Target, a bacterial ArsR family transcriptional regulator: MTTPLPPAPRWTFLTNHTHVLLCLARRPDETLRRVAEQVGITERAVQRIVRDLEAGGVLVRTRQGRRNRYVVNPAVPLRHPLEAHHTVGELLALLEVPASSTLNG

Starting binder, a nanobody (VHH), numbered sequentially rather than by an antibody scheme: QVQLQESGGGLVQPGGSLRLSCAASGSTSDIEATGWYRQPPGKQREWVATILIDGETAYADSVKGRFAISRDNAKNTVYLQMNDLKPEDTAVYYCNATKDRKVSWGQGTQVTVSS

This is the structural model for those sequences.
Amino acid sequence: MTTPLPPAPRWTFLTNHTHVLLCLARRPDETLRRVAEQVGITERAVQRIVRDLEAGGVLVRTRQGRRNRYVVNPAVPLRHPLEAHHTVGELLALLEVPASSTLNG
Amino acid sequence: QVQLQESGGGLVQPGGSLRLSCAASGSTSDIEATGWYRQPPGKQREWVATILIDGETAYADSVKGRFAISRDNAKNTVYLQMNDLKPEDTAVYYCNATKDRKVSWGQGTQVTVSS
Repeated sequence: MTTPLPPAPRWTFLTNHTHVLLCLARRPDETLRRVAEQVGITERAVQRIVRDLEAGGVLVRTRQGRRNRYVVNPAVPLRHPLEAHHTVGELLALLEVPASSTLNG
Repeated sequence: QVQLQESGGGLVQPGGSLRLSCAASGSTSDIEATGWYRQPPGKQREWVATILIDGETAYADSVKGRFAISRDNAKNTVYLQMNDLKPEDTAVYYCNATKDRKVSWGQGTQVTVSS
């Protein structure tokens, strides 16, 4: 487990997949380098997480000029059976990220 | 508030095609996203394809190039065109839609790909 600066707590309720998702939901055109800095993990780790989120249908990548833009799909069910009755949109709403005012944007 | 009904499933030979429909009724304005999911026998439900309110689409790697999602707003219906079907595409297919941070699911339609 890697500890970034500022120091991360020893544990968190949510995984780094959720942390990356939050960053991109708040700023859809953020660079993955900036996301890595915010989450406190390597850029390579962020790239892997983004691939997982895209493969699961949670993120839709589009292009806006020379930059990637990520749109969150709020309808995807959460993945663990204990949480699968809730969706990505509900998770983001709990964390006070606007769900649909600009298509998650 | 949104009710969804899938149709168009059936039995088809490998290499064949089917078009699934997901008809929405009730309070259908401003649906944020509509998607297709499938549950193969004995496996967890998996994402297949999504169409967003702005028309952007995305597909799971396993179906890219074979499946196409589209929307007819006049009919409040989302379609999944499935081409070059394979035995591993056998599943119950579900659609869902998101409105006002709430998700509605259809009851599912069976697709069986078998020789």

The target site spans a helix end (Glu54 to Gly56), strand residues including Val60, Thr62 and Val71, and a loop from Asn73 to Pro77. The binder meets it with CDR2, CDR3 and framework residues. Every structure and binding effect here is a computer prediction, not a measurement. Each variant is built on and compared with the incumbent, the best design so far.

## Variant 1: position 103

The predicted effect of p.Val103His in CDR3 is strongly negative. Valine rests against target Ala75 and Thr87, whereas histidine leaves the binder without a reliable pose. A larger, polar ring probably fits this spot poorly.

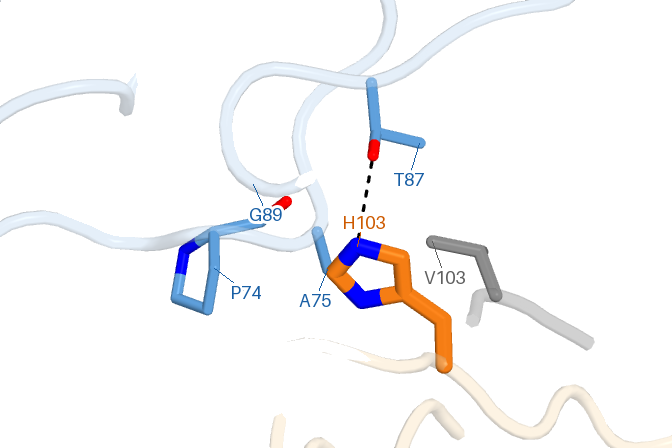
Close-up of p.Val103His near target Ala75 and Thr87, with the old side chain gray, the new one orange and target residues blue. Throughout, dashed lines are the polar contacts of just the one model drawn; the text follows the consensus of the predictions, so the two can differ.

## Variant 2: position 52

In CDR2, p.Leu52Tyr has a large negative predicted effect. Leucine makes hydrophobic contact with target Val60 and Val71. With tyrosine no dependable placement emerges, suggesting that this strand surface prefers a moderate-sized aliphatic group.

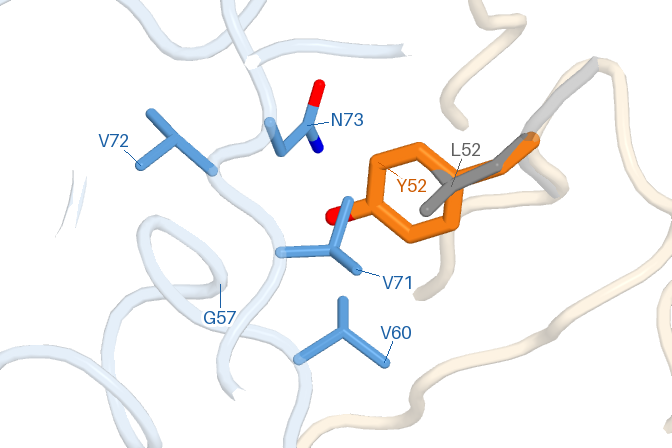
p.Leu52Tyr, overlaid on the earlier pose, near target Val60 and Val71.

## Variant 3: position 56

For p.Glu56Thr in CDR2, the predicted effect is positive, making this the incumbent. Both side chains lie against target Thr62, and binder Gln44 gains contact with target Pro81. Threonine may provide the packing without glutamate's charge and flexibility.

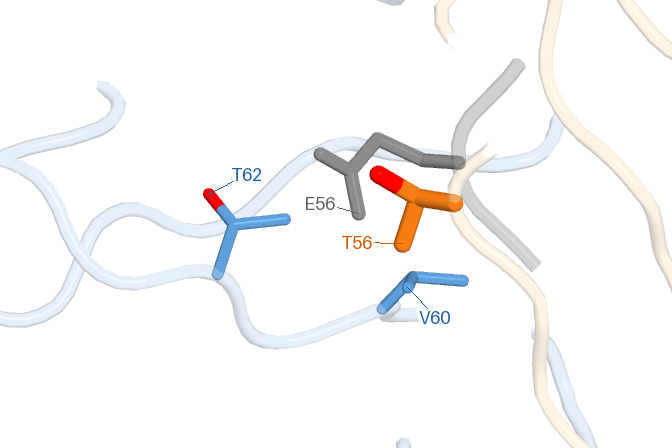
p.Glu56Thr beside target Val60 and Thr62.

## Variant 4: positions 32, 58 and 103

Together, p.Glu32Leu, p.Ala58Phe and p.Val103Arg have a strongly negative predicted effect. The original residues touch target Leu103, Val60 and Ala75, respectively, but the variant cannot be placed reliably. Added bulk at binder positions 58 or 103 could be responsible, though the replacements cannot be separated.

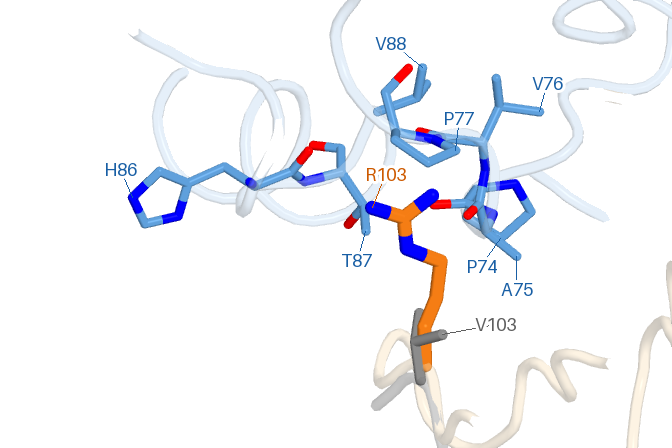
p.Val103Arg, overlaid on the earlier pose, near target Pro74, Ala75 and Thr87.

## Variant 5: position 101

The predicted effect is negative for p.Arg101Phe in CDR3. The incumbent's arginine leans on target Ala99, while phenylalanine finds no lasting partner. This peripheral position may suit a flexible, polar side chain better than an exposed hydrophobic ring.

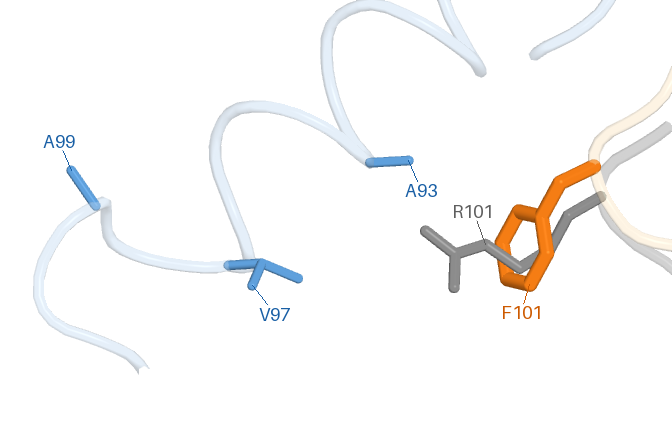
p.Arg101Phe with target Ala93, Val97 and Ala99.

## Variant 6: position 96

With p.Asn96Ile in CDR3, the predicted effect is sharply negative. Asparagine hydrogen-bonds to the backbone of target Ala75. Isoleucine's side chain cannot, which may explain why the binder's position becomes uncertain.

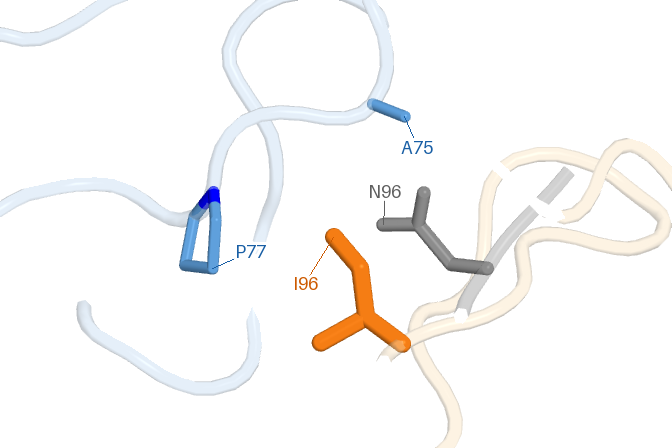
p.Asn96Ile beside target Ala75 and Pro77.

## Variant 7: position 32

The CDR1 replacement p.Glu32Tyr has a negative predicted effect. Glutamate sits against target Leu103, whereas tyrosine only grazes target Val71, Val72 and Pro74. The ring apparently gains too little packing to make up for the lost contact.

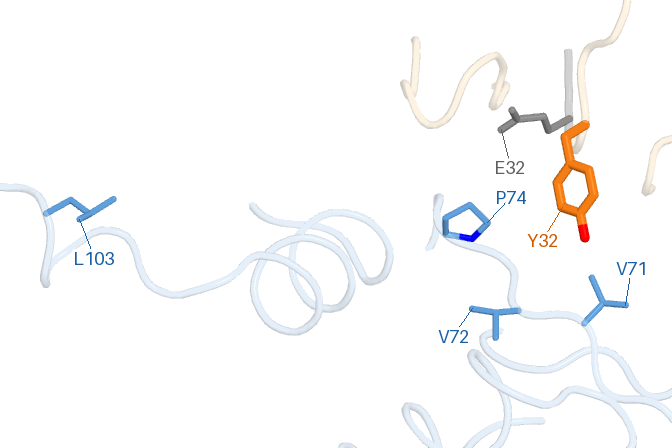
p.Glu32Tyr with target Val71, Val72, Pro74 and Leu103.

## Variant 8: positions 52, 96 and 101

Combining p.Leu52Gln, p.Asn96His and p.Arg101Glu gives a large negative predicted effect. No trustworthy pose remains. The replacements put a polar group against target Val60 and Val71, alter the hydrogen-bond partner of target Ala75, and reverse a charge near target Ala99. Any of these might contribute.

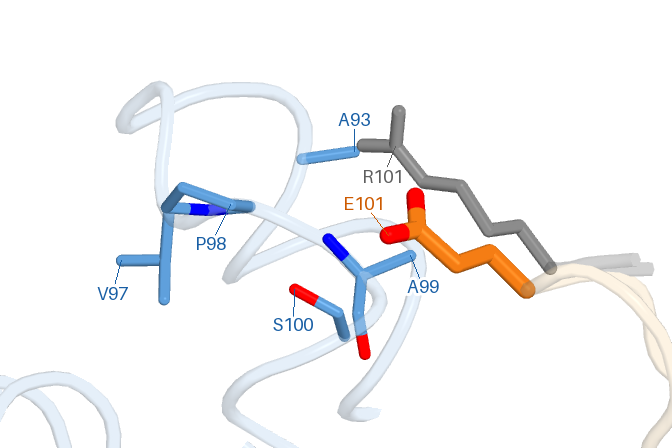
p.Arg101Glu, overlaid on the earlier pose, near target Ala93, Val97 and Ala99.

## Variant 9: positions 50, 98 and 101

The predicted effect of p.Thr50Ser, p.Thr98Val and p.Arg101Lys is positive, and all three carry forward. Serine keeps the hydrogen bond to target Asn73. Valine meets target Ala75 where threonine met target Pro74, and lysine brushes target Glu90 and Ala93 instead of resting on Ala99.

The pose shifts too. Binder Ala33 reaches target Pro74, binder Leu52 trades target Val60 for Asn73, and binder Val103 leaves target Ala75. A more hydrophobic residue against the loop plausibly helps, but this variant isolates no single cause.

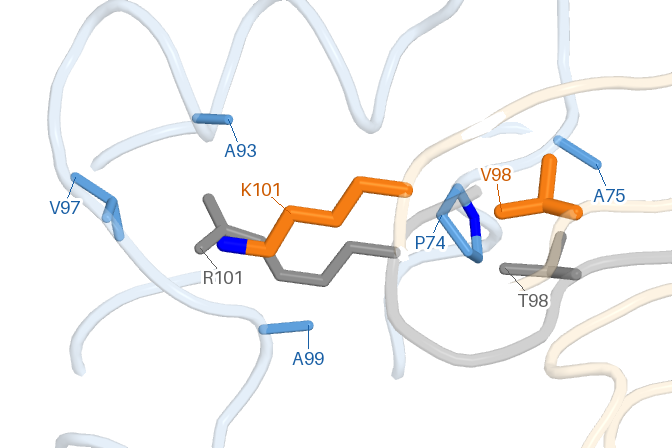
p.Arg101Lys and p.Thr98Val with target Pro74, Ala75 and Ala93.

## Variant 10: position 57

For p.Thr57Ser in CDR2, the predicted effect is neutral, so the incumbent stays. Either residue only skims target Val60, so threonine's extra methyl group seems to matter little.

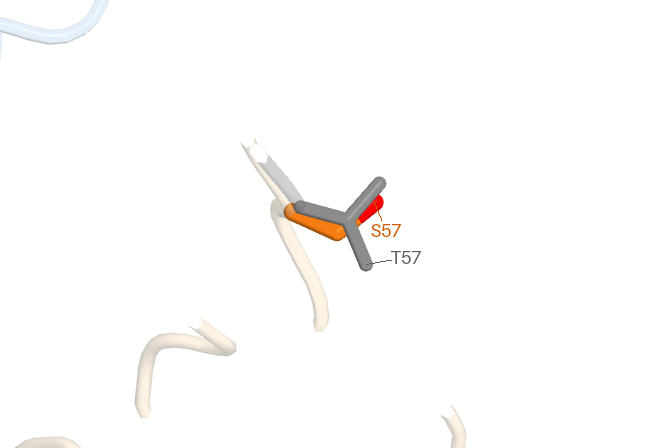
p.Thr57Ser, with no target residue close enough to draw.

## Variant 11: position 96

A strongly negative predicted effect follows p.Asn96Leu. The incumbent's asparagine still bonds to the backbone of target Ala75, and with leucine the pose is unresolved. Leucine is similar in size and shape, so polarity is probably what counts.

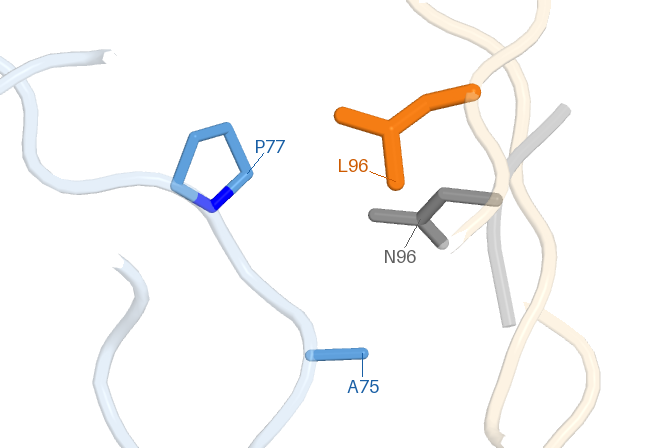
p.Asn96Leu beside target Ala75 and Pro77.

## Variant 12: position 33

In CDR1, p.Ala33Met has a positive predicted effect and becomes the incumbent. Alanine touches target Pro74, while methionine reaches target Val71 and Asn73, probably because its long, flexible chain can follow that surface.

The binder settles differently. Its Tyr37 leaves target Pro77, hydrogen-bonds to target Asn73 and contacts target Ala75. Binder Leu52 returns from target Asn73 to Val60, and binder Trp47 loses target Ala55. The gain may reflect this whole rearrangement.

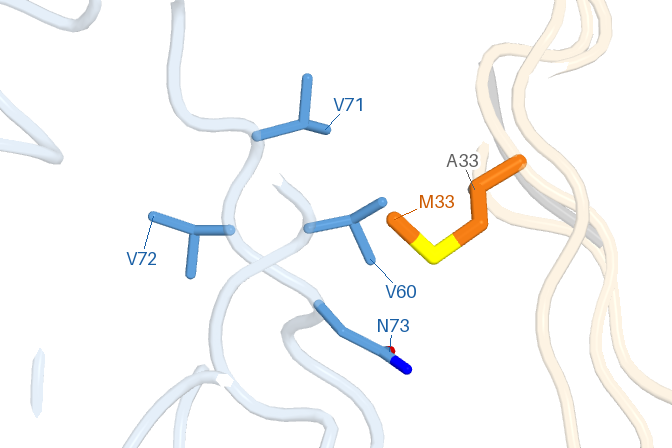
p.Ala33Met near target Val71 and Asn73, with the old binder overlaid on the new pose.

## Variant 13: positions 30, 50 and 101

Taken together, p.Asp30Gly, p.Ser50Thr and p.Lys101Arg have a neutral predicted effect and are not kept. Binder positions 30 and 101 make no persistent contact before or after. Threonine retains the bond to target Asn73 and adds contact with target Val60, perhaps offset by binder Met33 losing target Val71 and binder Val103 losing target Pro74.

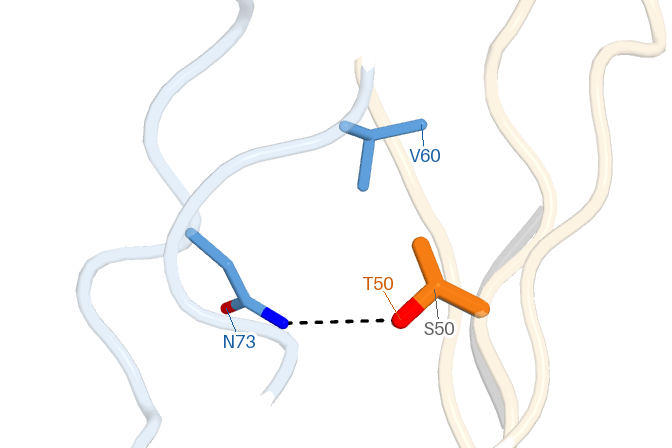
p.Ser50Thr with target Val60 and Asn73.

## Variant 14: position 101

Alone, p.Lys101Arg has a negligible predicted effect, and lysine stays. Neither side chain holds on to the target in this pose, and both carry the same charge, so little changes.

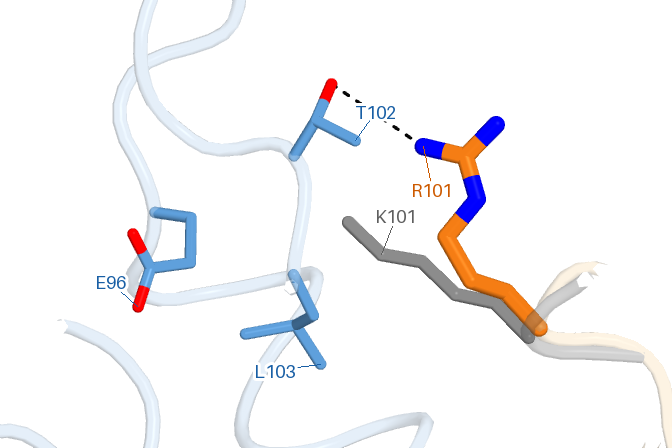
p.Lys101Arg with target Glu96, Thr102 and Leu103.

## Variant 15: positions 50, 53 and 57

The predicted effect is again neutral for p.Ser50Thr, p.Ile53Ser and p.Thr57Ile, leaving the incumbent in place. The hydroxyl at binder position 50 still bonds to target Asn73, and the other two positions lack stable contacts either way. Binder Met33 loses target Val71 and binder Leu52 loses target Thr62, at no evident overall cost.

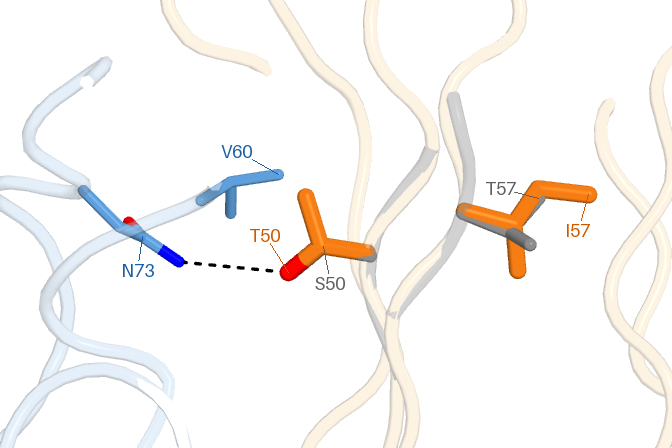
p.Ser50Thr and p.Thr57Ile with target Val60 and Asn73.

## Variant 16: positions 33, 52 and 58

For p.Met33Tyr, p.Leu52Tyr and p.Ala58Tyr, the predicted effect is heavily negative. The original residues collectively cover target Val60, Thr62, Val71 and Asn73, and three rings in their place yield no credible pose. Crowding is plausible, but p.Leu52Tyr alone gave a similar result earlier, so the other two cannot be judged.

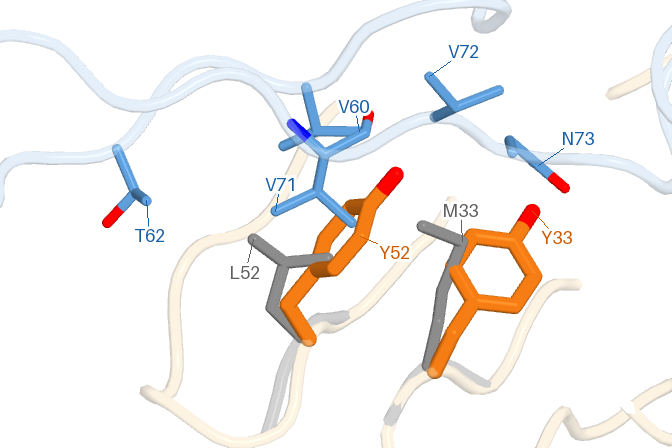
p.Leu52Tyr and p.Met33Tyr, overlaid on the earlier pose, near target Val60, Val71 and Asn73.

## Variant 17: position 58

The predicted effect of p.Ala58Asp in CDR2 is negative. Alanine lies against target Val60, while aspartate only brushes target Glu54 and Leu59. Binder Met33 also loses target Val71, and binder Leu52 and Asp54 lose their packing and hydrogen bond, respectively, with target Thr62. A carboxylate likely sits poorly between a hydrophobic residue and another acid.

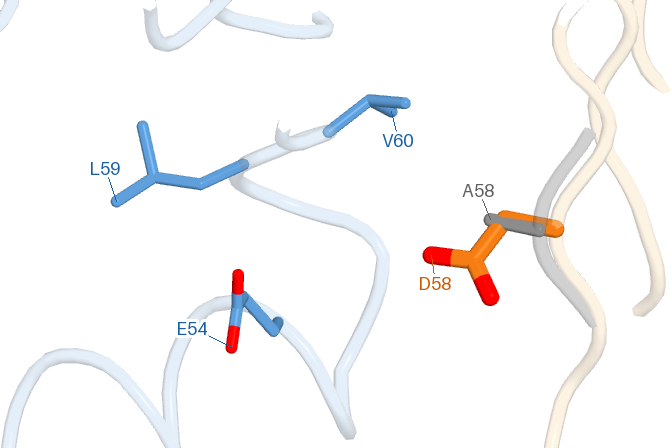
p.Ala58Asp with target Glu54, Leu59 and Val60.

## The resulting design

Variant 12 is the best overall, carrying p.Ala33Met, p.Thr50Ser, p.Glu56Thr, p.Thr98Val and p.Arg101Lys. Its predicted binding is far better than the starting design's, and its interface is modelled with confidence.

Final sequence: QVQLQESGGGLVQPGGSLRLSCAASGSTSDIEMTGWYRQPPGKQREWVASILIDGTTAYADSVKGRFAISRDNAKNTVYLQMNDLKPEDTAVYYCNAVKDKKVSWGQGTQVTVSS

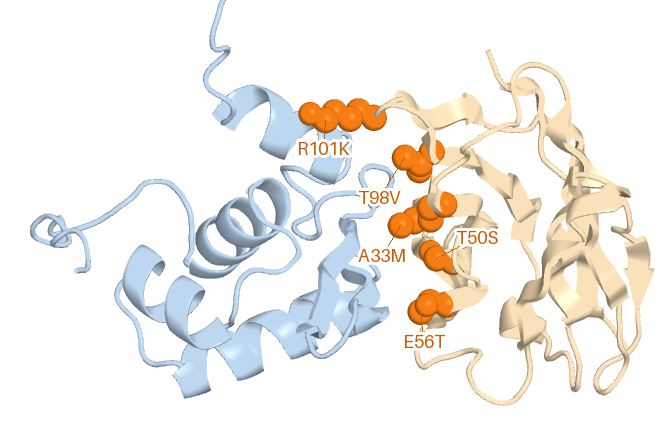
The whole final complex, target pale blue and binder pale orange, with side chains that differ from the start as orange spheres.

## What this target wants

Over target Val60, Thr62 and Val71, the predictions favor nonaromatic hydrophobic side chains: binder Met33, Leu52 and the small Ala58. Target Thr62 also takes hydrogen bonds from binder Asp54 and Thr56.

The target loop calls for both hydroxyls and compact packing. Binder Tyr37 and Ser50 bond to target Asn73, with threonine apparently serving as well at position 50. Binder Val98, Val103 and Trp105 cover target Pro74 and Ala75, while binder Trp47 lies over target Gly56 and Gly57. Asparagine is favored at binder position 96, although its backbone bond is seen in earlier poses and is not among the final contacts.

Binder position 57 looks tolerant, and 101 accepts lysine or arginine. The predictions argue against tyrosine at 32 or 52, aspartate at 58, isoleucine or leucine at 96, phenylalanine at 101 and histidine at 103.